# Shaping a nanobody against the RQC P-site tRNA stabilizing factor

Target, the bacterial RQC P-site tRNA stabilizing factor: MRLDLFLKISRLIKRRTLAKEYCEKGLVKVNGEVGKPGKKVREGDIIELETPEGYRKVEILKIPSGNVSKKEASSLYRILEERRWLE

Starting nanobody, numbered sequentially along the chain: QVQLQESGGGLVQPGGSLRLSCAASGFTSYKYFDSWVRQAPGEGREWVSSILYNTDFPYYADSVKGRFTIARDNVKNTLYLLMDSLKSDDTAVYYCARIILRVGEFSWGQGTQVTVSS

Co-folded model of the target and the binder:
Amino acid sequence: MRLDLFLKISRLIKRRTLAKEYCEKGLVKVNGEVGKPGKKVREGDIIELETPEGYRKVEILKIPSGNVSKKEASSLYRILEERRWLE
Amino acid sequence: QVQLQESGGGLVQPGGSLRLSCAASGFTSYKYFDSWVRQAPGEGREWVSSILYNTDFPYYADSVKGRFTIARDNVKNTLYLLMDSLKSDDTAVYYCARIILRVGEFSWGQGTQVTVSS
Repeated sequence: MRLDLFLKISRLIKRRTLAKEYCEKGLVKVNGEVGKPGKKVREGDIIELETPEGYRKVEILKIPSGNVSKKEASSLYRILEERRWLE
Repeated sequence: QVQLQESGGGLVQPGGSLRLSCAASGFTSYKYFDSWVRQAPGEGREWVSSILYNTDFPYYADSVKGRFTIARDNVKNTLYLLMDSLKSDDTAVYYCARIILRVGEFSWGQGTQVTVSS
């Protein structure tokens, strides 16, 4: 699955166009390397994401075959590290 | 280290407009977001808007999207927040902040009061 699509489907980033922007600006890493929007991701990959709200490091648990419910989206990954800039 | 100073707050009526400024002095050698954060009386801090260093790509909280505009003047080293269609819920102290991405360290201004009241 494309990195930008996974970020959107998992709701780690709300919109796919914003996910592409984050990747293009070097704010997303896959397994320690800057991930382009089209990079293929798979189960076990580690995503690091820097946003205006904070930092997240997640492990991909499941690659869905298509769109998922809001409830299911958070089950696609495990949070390994999270830091909010505020607080 | 960077020093941040807000200005431009005041009292406005609902539906009114206001422009906030944040003058920055000093230098930051790594990736950062310049941000606006607000705090209403008795509430926690709420992120409002950000812009990534060396870009003109803005980011907004859903509560202000379409009403507020963040901008940066690199010549004046100044961050702006243009606030339109102001509501009573926008009443808060507004802070500018610089967040250095690698380490997550903050530099904060002292804040400027915005009051929206009829």

All structures and binding outcomes here are computed predictions, with no experiment behind them.

## 1. L101K

With L101K present, the binder's hold on the target is predicted to loosen. Leu101, in the binder's CDR3, rests against target Glu50. Lysine could in principle pair with that glutamate, but the variant has no reliably modelled binding position. The leucine may be valued for its nonpolar surface, even beside an acidic residue. The starting sequence remains the working design.

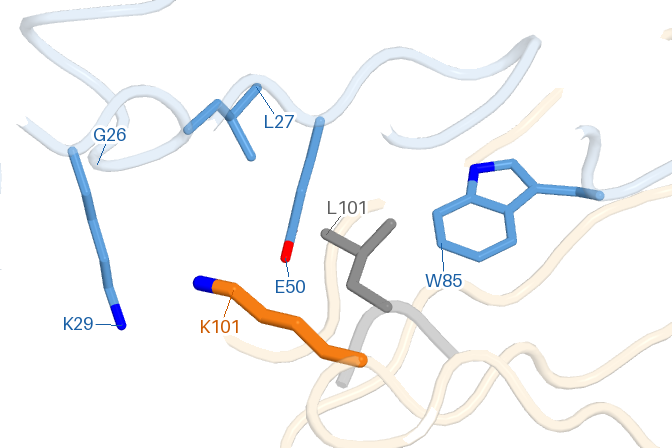
L101K near target Gly26, Leu27, Lys29, Glu50 and Trp85, with the old side chain gray, the new one orange and the target's residues blue. Throughout, dashed lines are the polar contacts of just the one model drawn; the text follows the consensus of the predictions, so the two can differ.

## 2. L101G

Per the model, binding after L101G moves downward relative to the working design. Glycine removes the side chain that meets target Glu50 and makes the backbone more flexible, and the binder's placement becomes uncertain. Taken with the lysine result, this suggests that leucine supplies useful bulk or helps shape CDR3. Leu101 stays.

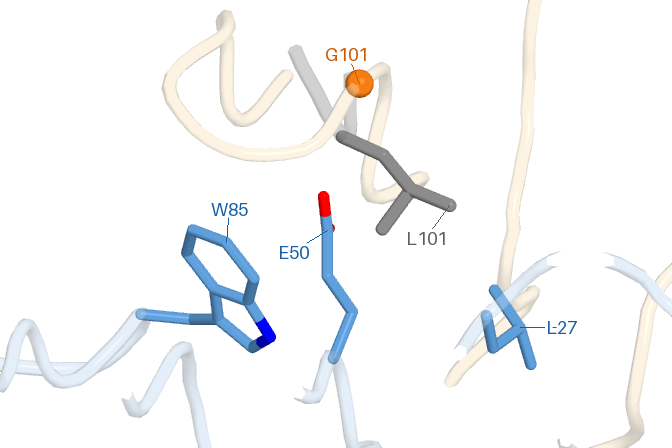
L101G with target Leu27, Glu50 and Trp85.

## 3. L52W

The L52W variant shows reduced predicted binding. Leu52, in the binder's CDR2, lies against target Lys25 and Leu27. Tryptophan is also hydrophobic, but much larger and more rigid, and no convincing complex emerges with it. The ring may be too big for this space, and Leu52 is kept.

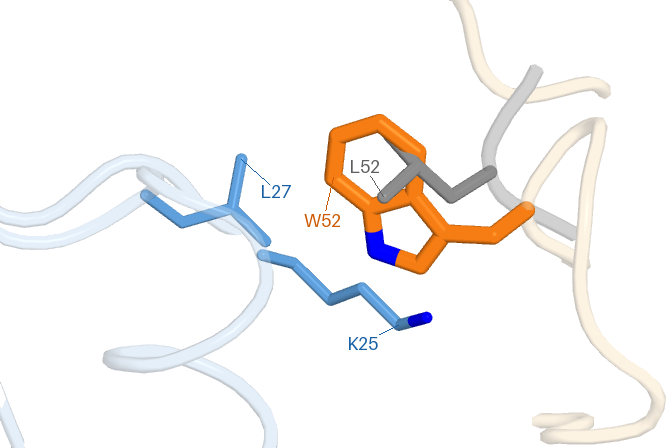
L52W with target Lys25 and Leu27.

## 4. L52Y

Set against the working design, L52Y is predicted to underperform. Tyrosine places a smaller ring where leucine meets target Lys25 and Leu27, yet the binding geometry is again unresolved. Both aromatic results suggest that this spot prefers a compact, branched side chain. Leu52 remains.

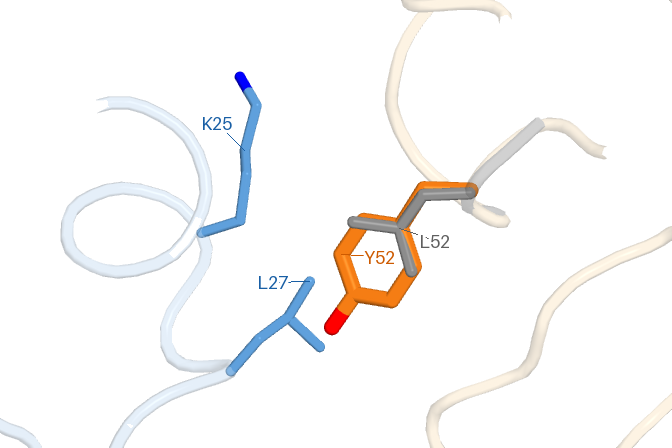
L52Y with target Lys25 and Leu27.

## 5. Y59R

Versus the working design, the Y59R variant is predicted to be the stronger binder. Tyr59, in the binder's CDR2, touches target Leu18, Tyr22 and Pro52. Arginine keeps the Leu18 and Pro52 contacts, plausibly through its long hydrocarbon stem, and gives up Tyr22.

Meanwhile, binder Phe57 gains contacts with target Leu18, Tyr22 and Leu27, and binder Leu101 loses its contact with target Glu50. Removing one ring may let the neighbouring ring settle more fully against the target's helix. Y59R is carried forward.

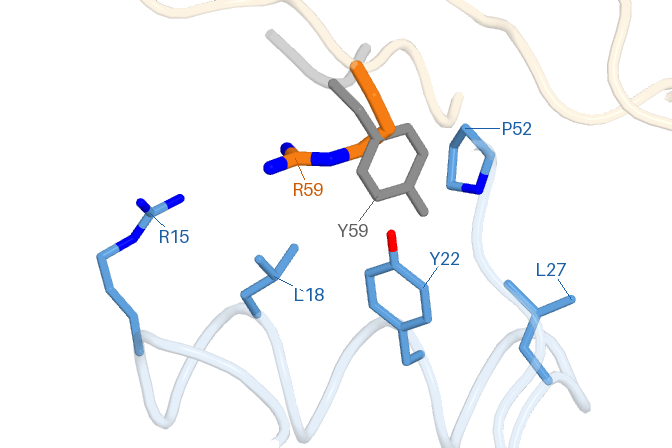
Y59R with target Arg15, Leu18, Tyr22, Leu27 and Pro52.

## 6. F33V

With F33V in place, the binder's grip is expected to weaken. Phe33, in the binder's CDR1, sits against target Thr51 and Pro52, whereas the valine variant cannot be placed with confidence. Aromatic rings fit well against proline, and valine is probably too short to cover the same surface. Phe33 stays.

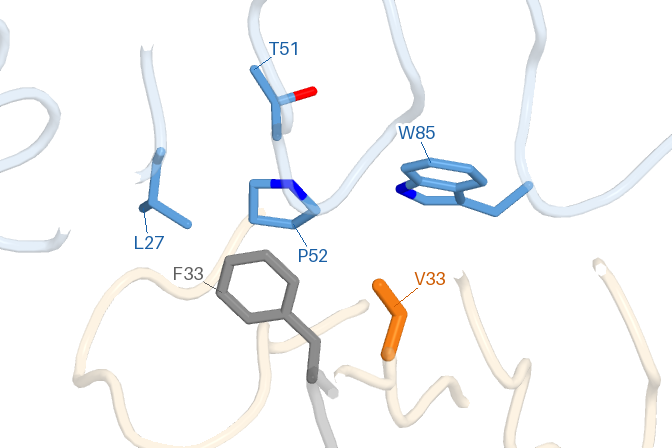
F33V with target Leu27, Thr51, Pro52 and Trp85.

## 7. F33K

Modelled binding after F33K falls far below that of the working design. The ring against target Thr51 and Pro52 becomes a flexible, charged chain, and no dependable binding arrangement remains. Lysine may add the cost of burying a charge to the loss of the ring. The substitution is dropped.

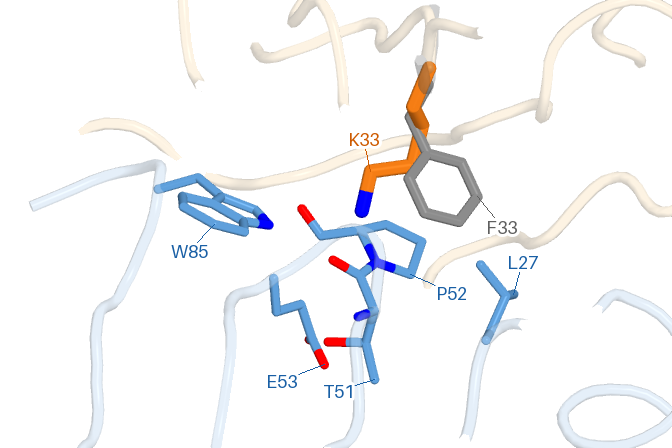
F33K laid onto the earlier design's pose, with target Leu27, Thr51, Pro52, Glu53 and Trp85.

## 8. K31R

The K31R variant shows improved binding in the prediction. Lys31, in the binder's CDR1, only grazes target Lys25 and Gly26, while arginine forms a hydrogen bond to the Lys25 backbone. The charge is unchanged, so the gain probably comes from arginine's longer reach and its guanidinium group, a good donor to backbone carbonyls. K31R joins Y59R in the working design.

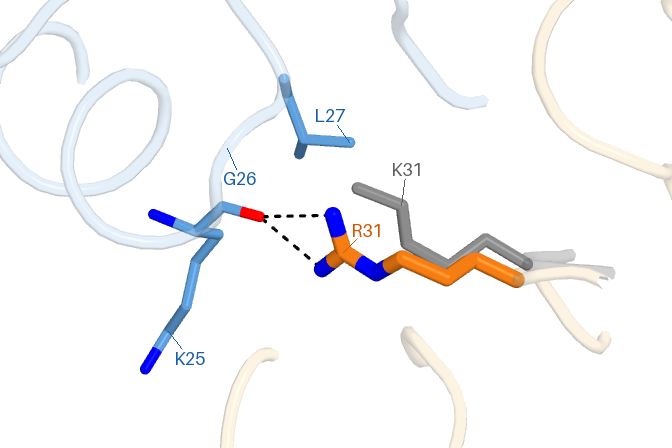
K31R with target Lys25, Gly26 and Leu27.

## 9. E105W

In the computed comparison, E105W outperforms the working design. At this stage, neither glutamate nor tryptophan at this CDR3 position makes a lasting contact with the target. Elsewhere, binder Leu101 gains a contact with target Leu27. Trading a negative charge for a large ring may alter how the loop sits, but the contacts do not settle the cause. E105W is carried forward.

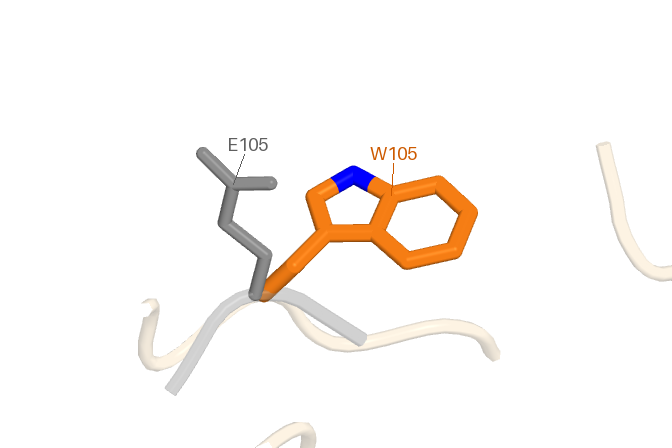
E105W, with no target residue close enough to be drawn.

## 10. R59Y

Versus the working design, the R59Y variant is expected to be the weaker binder. Restoring tyrosine recovers its contact with target Tyr22, keeps those with Leu18 and Pro52, and removes a positive charge close to target Arg15. However, binder Phe57 loses its contacts with target Leu18, Tyr22 and Leu27.

This mirrors variant 5 and supports the inference that the fit of Phe57 matters more than the possible repulsion between the arginines. Arg59 is retained.

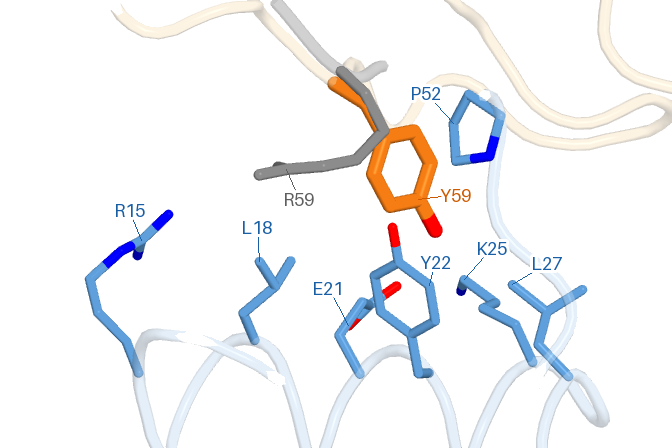
R59Y with target Arg15, Leu18, Glu21, Tyr22, Lys25, Leu27 and Pro52.

## 11. F33I

Once F33I is introduced, the binder's hold is predicted to loosen greatly. Binder Phe33 now touches target Leu27 as well as Thr51 and Pro52, while the isoleucine variant yields no trustworthy complex. Hydrophobicity alone seems insufficient, perhaps because a chain branched next to the backbone cannot mimic a flat ring. Phe33 is kept.

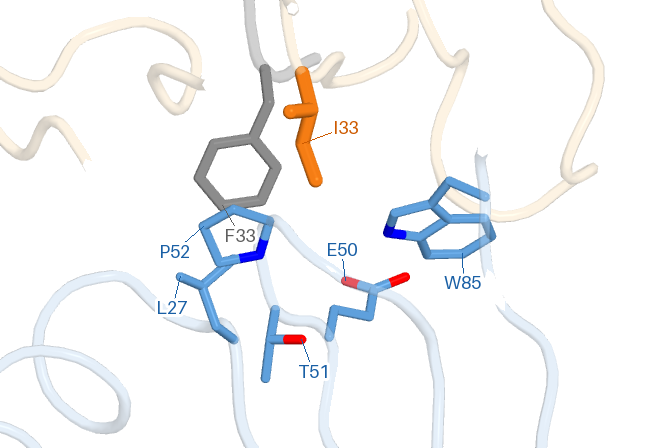
F33I with target Leu27, Glu50, Thr51, Pro52 and Trp85.

## 12. F33L

Per the model, binding after F33L drops steeply from that of the working design. Leucine branches at the same carbon as phenylalanine, yet the fit against target Leu27, Thr51 and Pro52 again gives way to an uncertain placement. Branching next to the backbone therefore cannot be the whole explanation. Valine, lysine, isoleucine and leucine all lack the broad aromatic face, which is probably what this site favors. Phe33 remains.

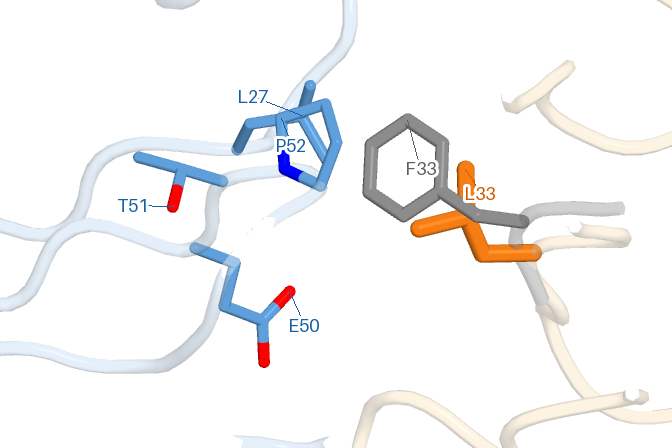
F33L with target Leu27, Glu50, Thr51 and Pro52.

## 13. P58A

The P58A variant shows essentially unchanged predicted binding. Although it lies between Phe57 and Arg59 in the binder's CDR2, this position makes no consistent target contact as either proline or alanine. Binder Leu101 loses contacts with target Leu27 and Glu50 at no evident cost, so those contacts alone may not explain the earlier preference for leucine. The working design keeps Pro58.

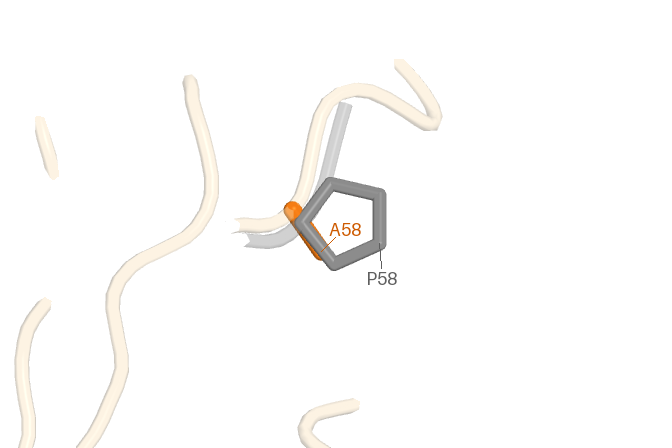
P58A, with no target residue near enough to be drawn.

## 14. F106G

Set against the working design, F106G is predicted to come out ahead. Phe106, in the binder's CDR3, touches target Trp85 and Leu86 in the starting complex but no longer does so steadily, and glycine makes no regular contact either. With the substitution, binder Ile99 reaches target Pro52, while binder Trp108 leaves target Leu86. Removing a bulky ring and freeing the backbone may let CDR3 settle more favorably. F106G is carried forward.

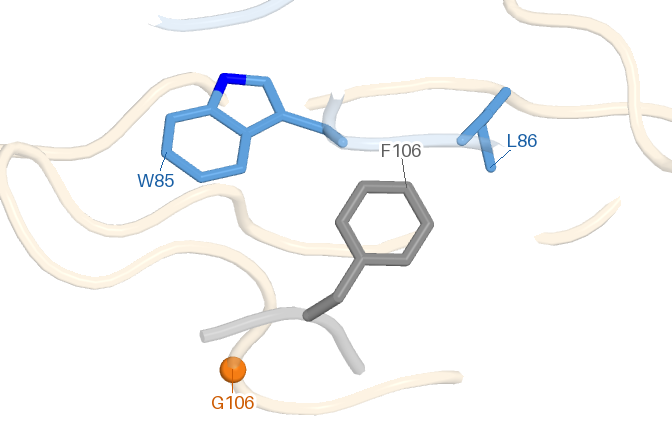
F106G with target Trp85 and Leu86.

## 15. F57I

Versus the working design, the F57I variant is predicted to be a far weaker binder. Phe57, in the binder's CDR2, spans Leu18, Glu21, Tyr22 and Lys25 on the target's helix, along with Leu27 in the following loop. With isoleucine, the complex is no longer modelled with confidence. The smaller side chain probably cannot cover such a broad patch. Phe57 stays.

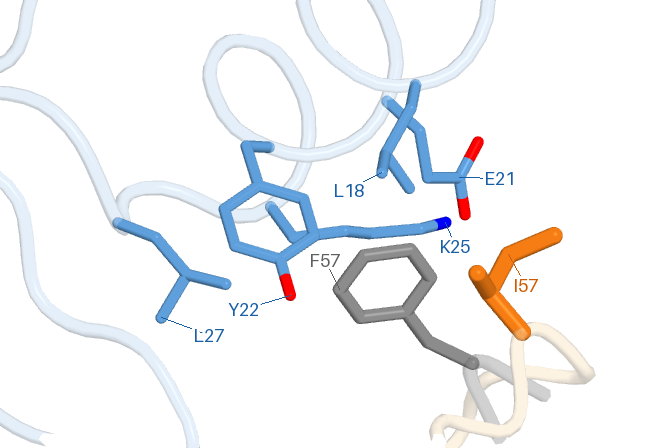
F57I with target Leu18, Glu21, Tyr22, Lys25 and Leu27.

## 16. R102E

With R102E present, the binder's hold is expected to weaken sharply. Arg102, in the binder's CDR3, lies near the like-charged target Lys29 and makes a backbone hydrogen bond to target Glu50. Glutamate keeps that bond and removes the like-charge pairing with Lys29.

Elsewhere, however, binder Arg45, Ile99 and Leu101 lose contact with target Leu86, Pro52 and Leu27, respectively, while binder Trp108 returns to Leu86. A negative charge near target Glu50 may disturb the loop, so a charge reversal should be weighed against all its neighbours. Arg102 is retained.

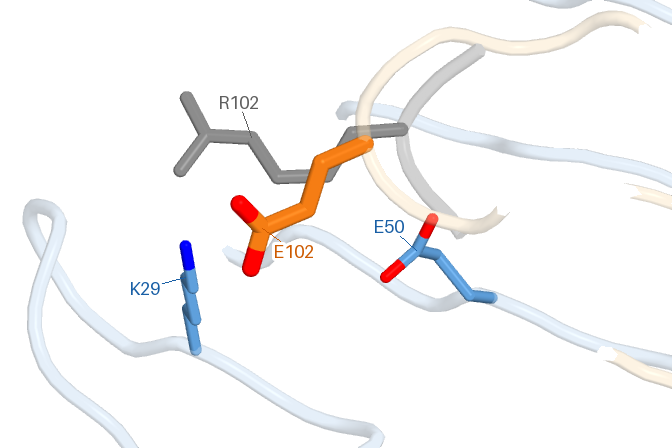
R102E with target Lys29 and Glu50.

## 17. S50T

Computed binding after S50T moves far below that of the working design. Serine and threonine at this CDR2 position both touch target Pro52, but the surrounding contacts change. Binder Arg45, Trp47 and Ile99 separate from target Leu86, Glu53 and Pro52, respectively. Binder Val103 gains a backbone hydrogen bond to target Arg83, and binder Trp108 regains target Leu86, evidently without making up the loss. The extra methyl group may crowd the fit around Pro52 and shift the wider interface. Ser50 stays.

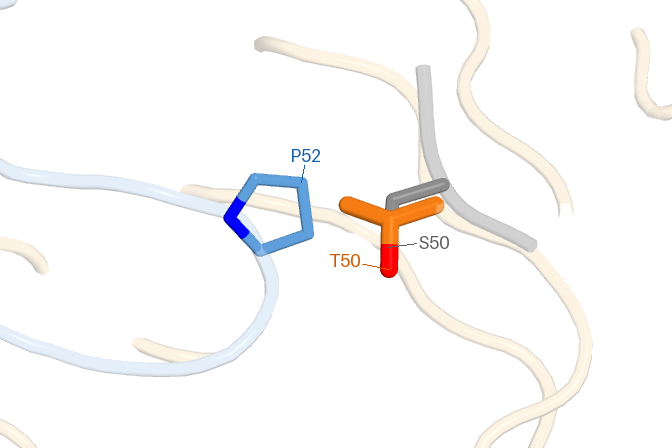
S50T with target Pro52.

## What this target wants from a binder

The best design carries K31R/Y59R/E105W/F106G and is predicted to bind far better than the starting nanobody.

Final sequence: QVQLQESGGGLVQPGGSLRLSCAASGFTSYRYFDSWVRQAPGEGREWVSSILYNTDFPRYADSVKGRFTIARDNVKNTLYLLMDSLKSDDTAVYYCARIILRVGWGSWGQGTQVTVSS

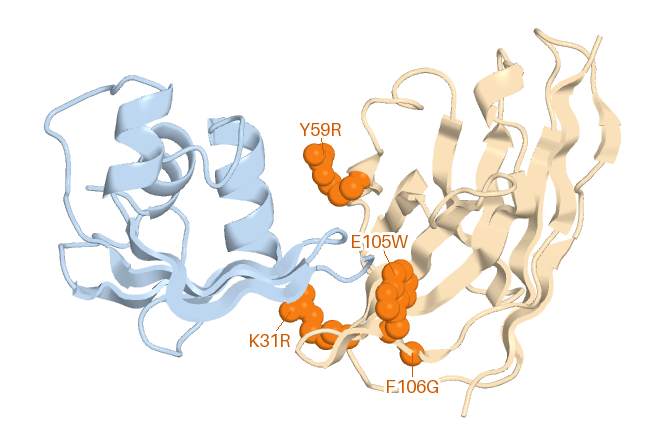
The whole final complex, with the target pale blue, the binder pale orange and the side chains of K31R/Y59R/E105W/F106G as orange spheres.

The predictions favor phenylalanine at binder positions 33 and 57, the first against target Leu27, Thr51 and Pro52, and the second across the target's helix. Around these rings they favor a small Ser50 beside target Pro52, and aliphatic Leu52 and Leu101 beside target Leu27. Arginine suits binder position 59, where it seems to make room for Phe57, and position 31, where it ends up hydrogen bonded to the backbone of target Lys25 and Gly26.

In CDR3, the predictions favor Arg102, Trp105 and Gly106. Although Trp105 has no steady partner when introduced, in the confidently modelled final complex it lies against target Trp85 and Leu86 and hydrogen bonds to the Trp85 backbone, while binder Ile99 spans target Pro52 and Trp85. The binder's framework also takes part, though no variant tests it: Val37 and Arg45 meet target Leu86, Trp47 covers target Pro52 and Glu53, and Asp62 forms a salt bridge with target Lys14.

The predictions disfavor non-aromatic replacements at binder positions 33 and 57, large rings at 52, tyrosine at 59, lysine or glycine at 101, glutamate at 102, and even the small added bulk of threonine at 50.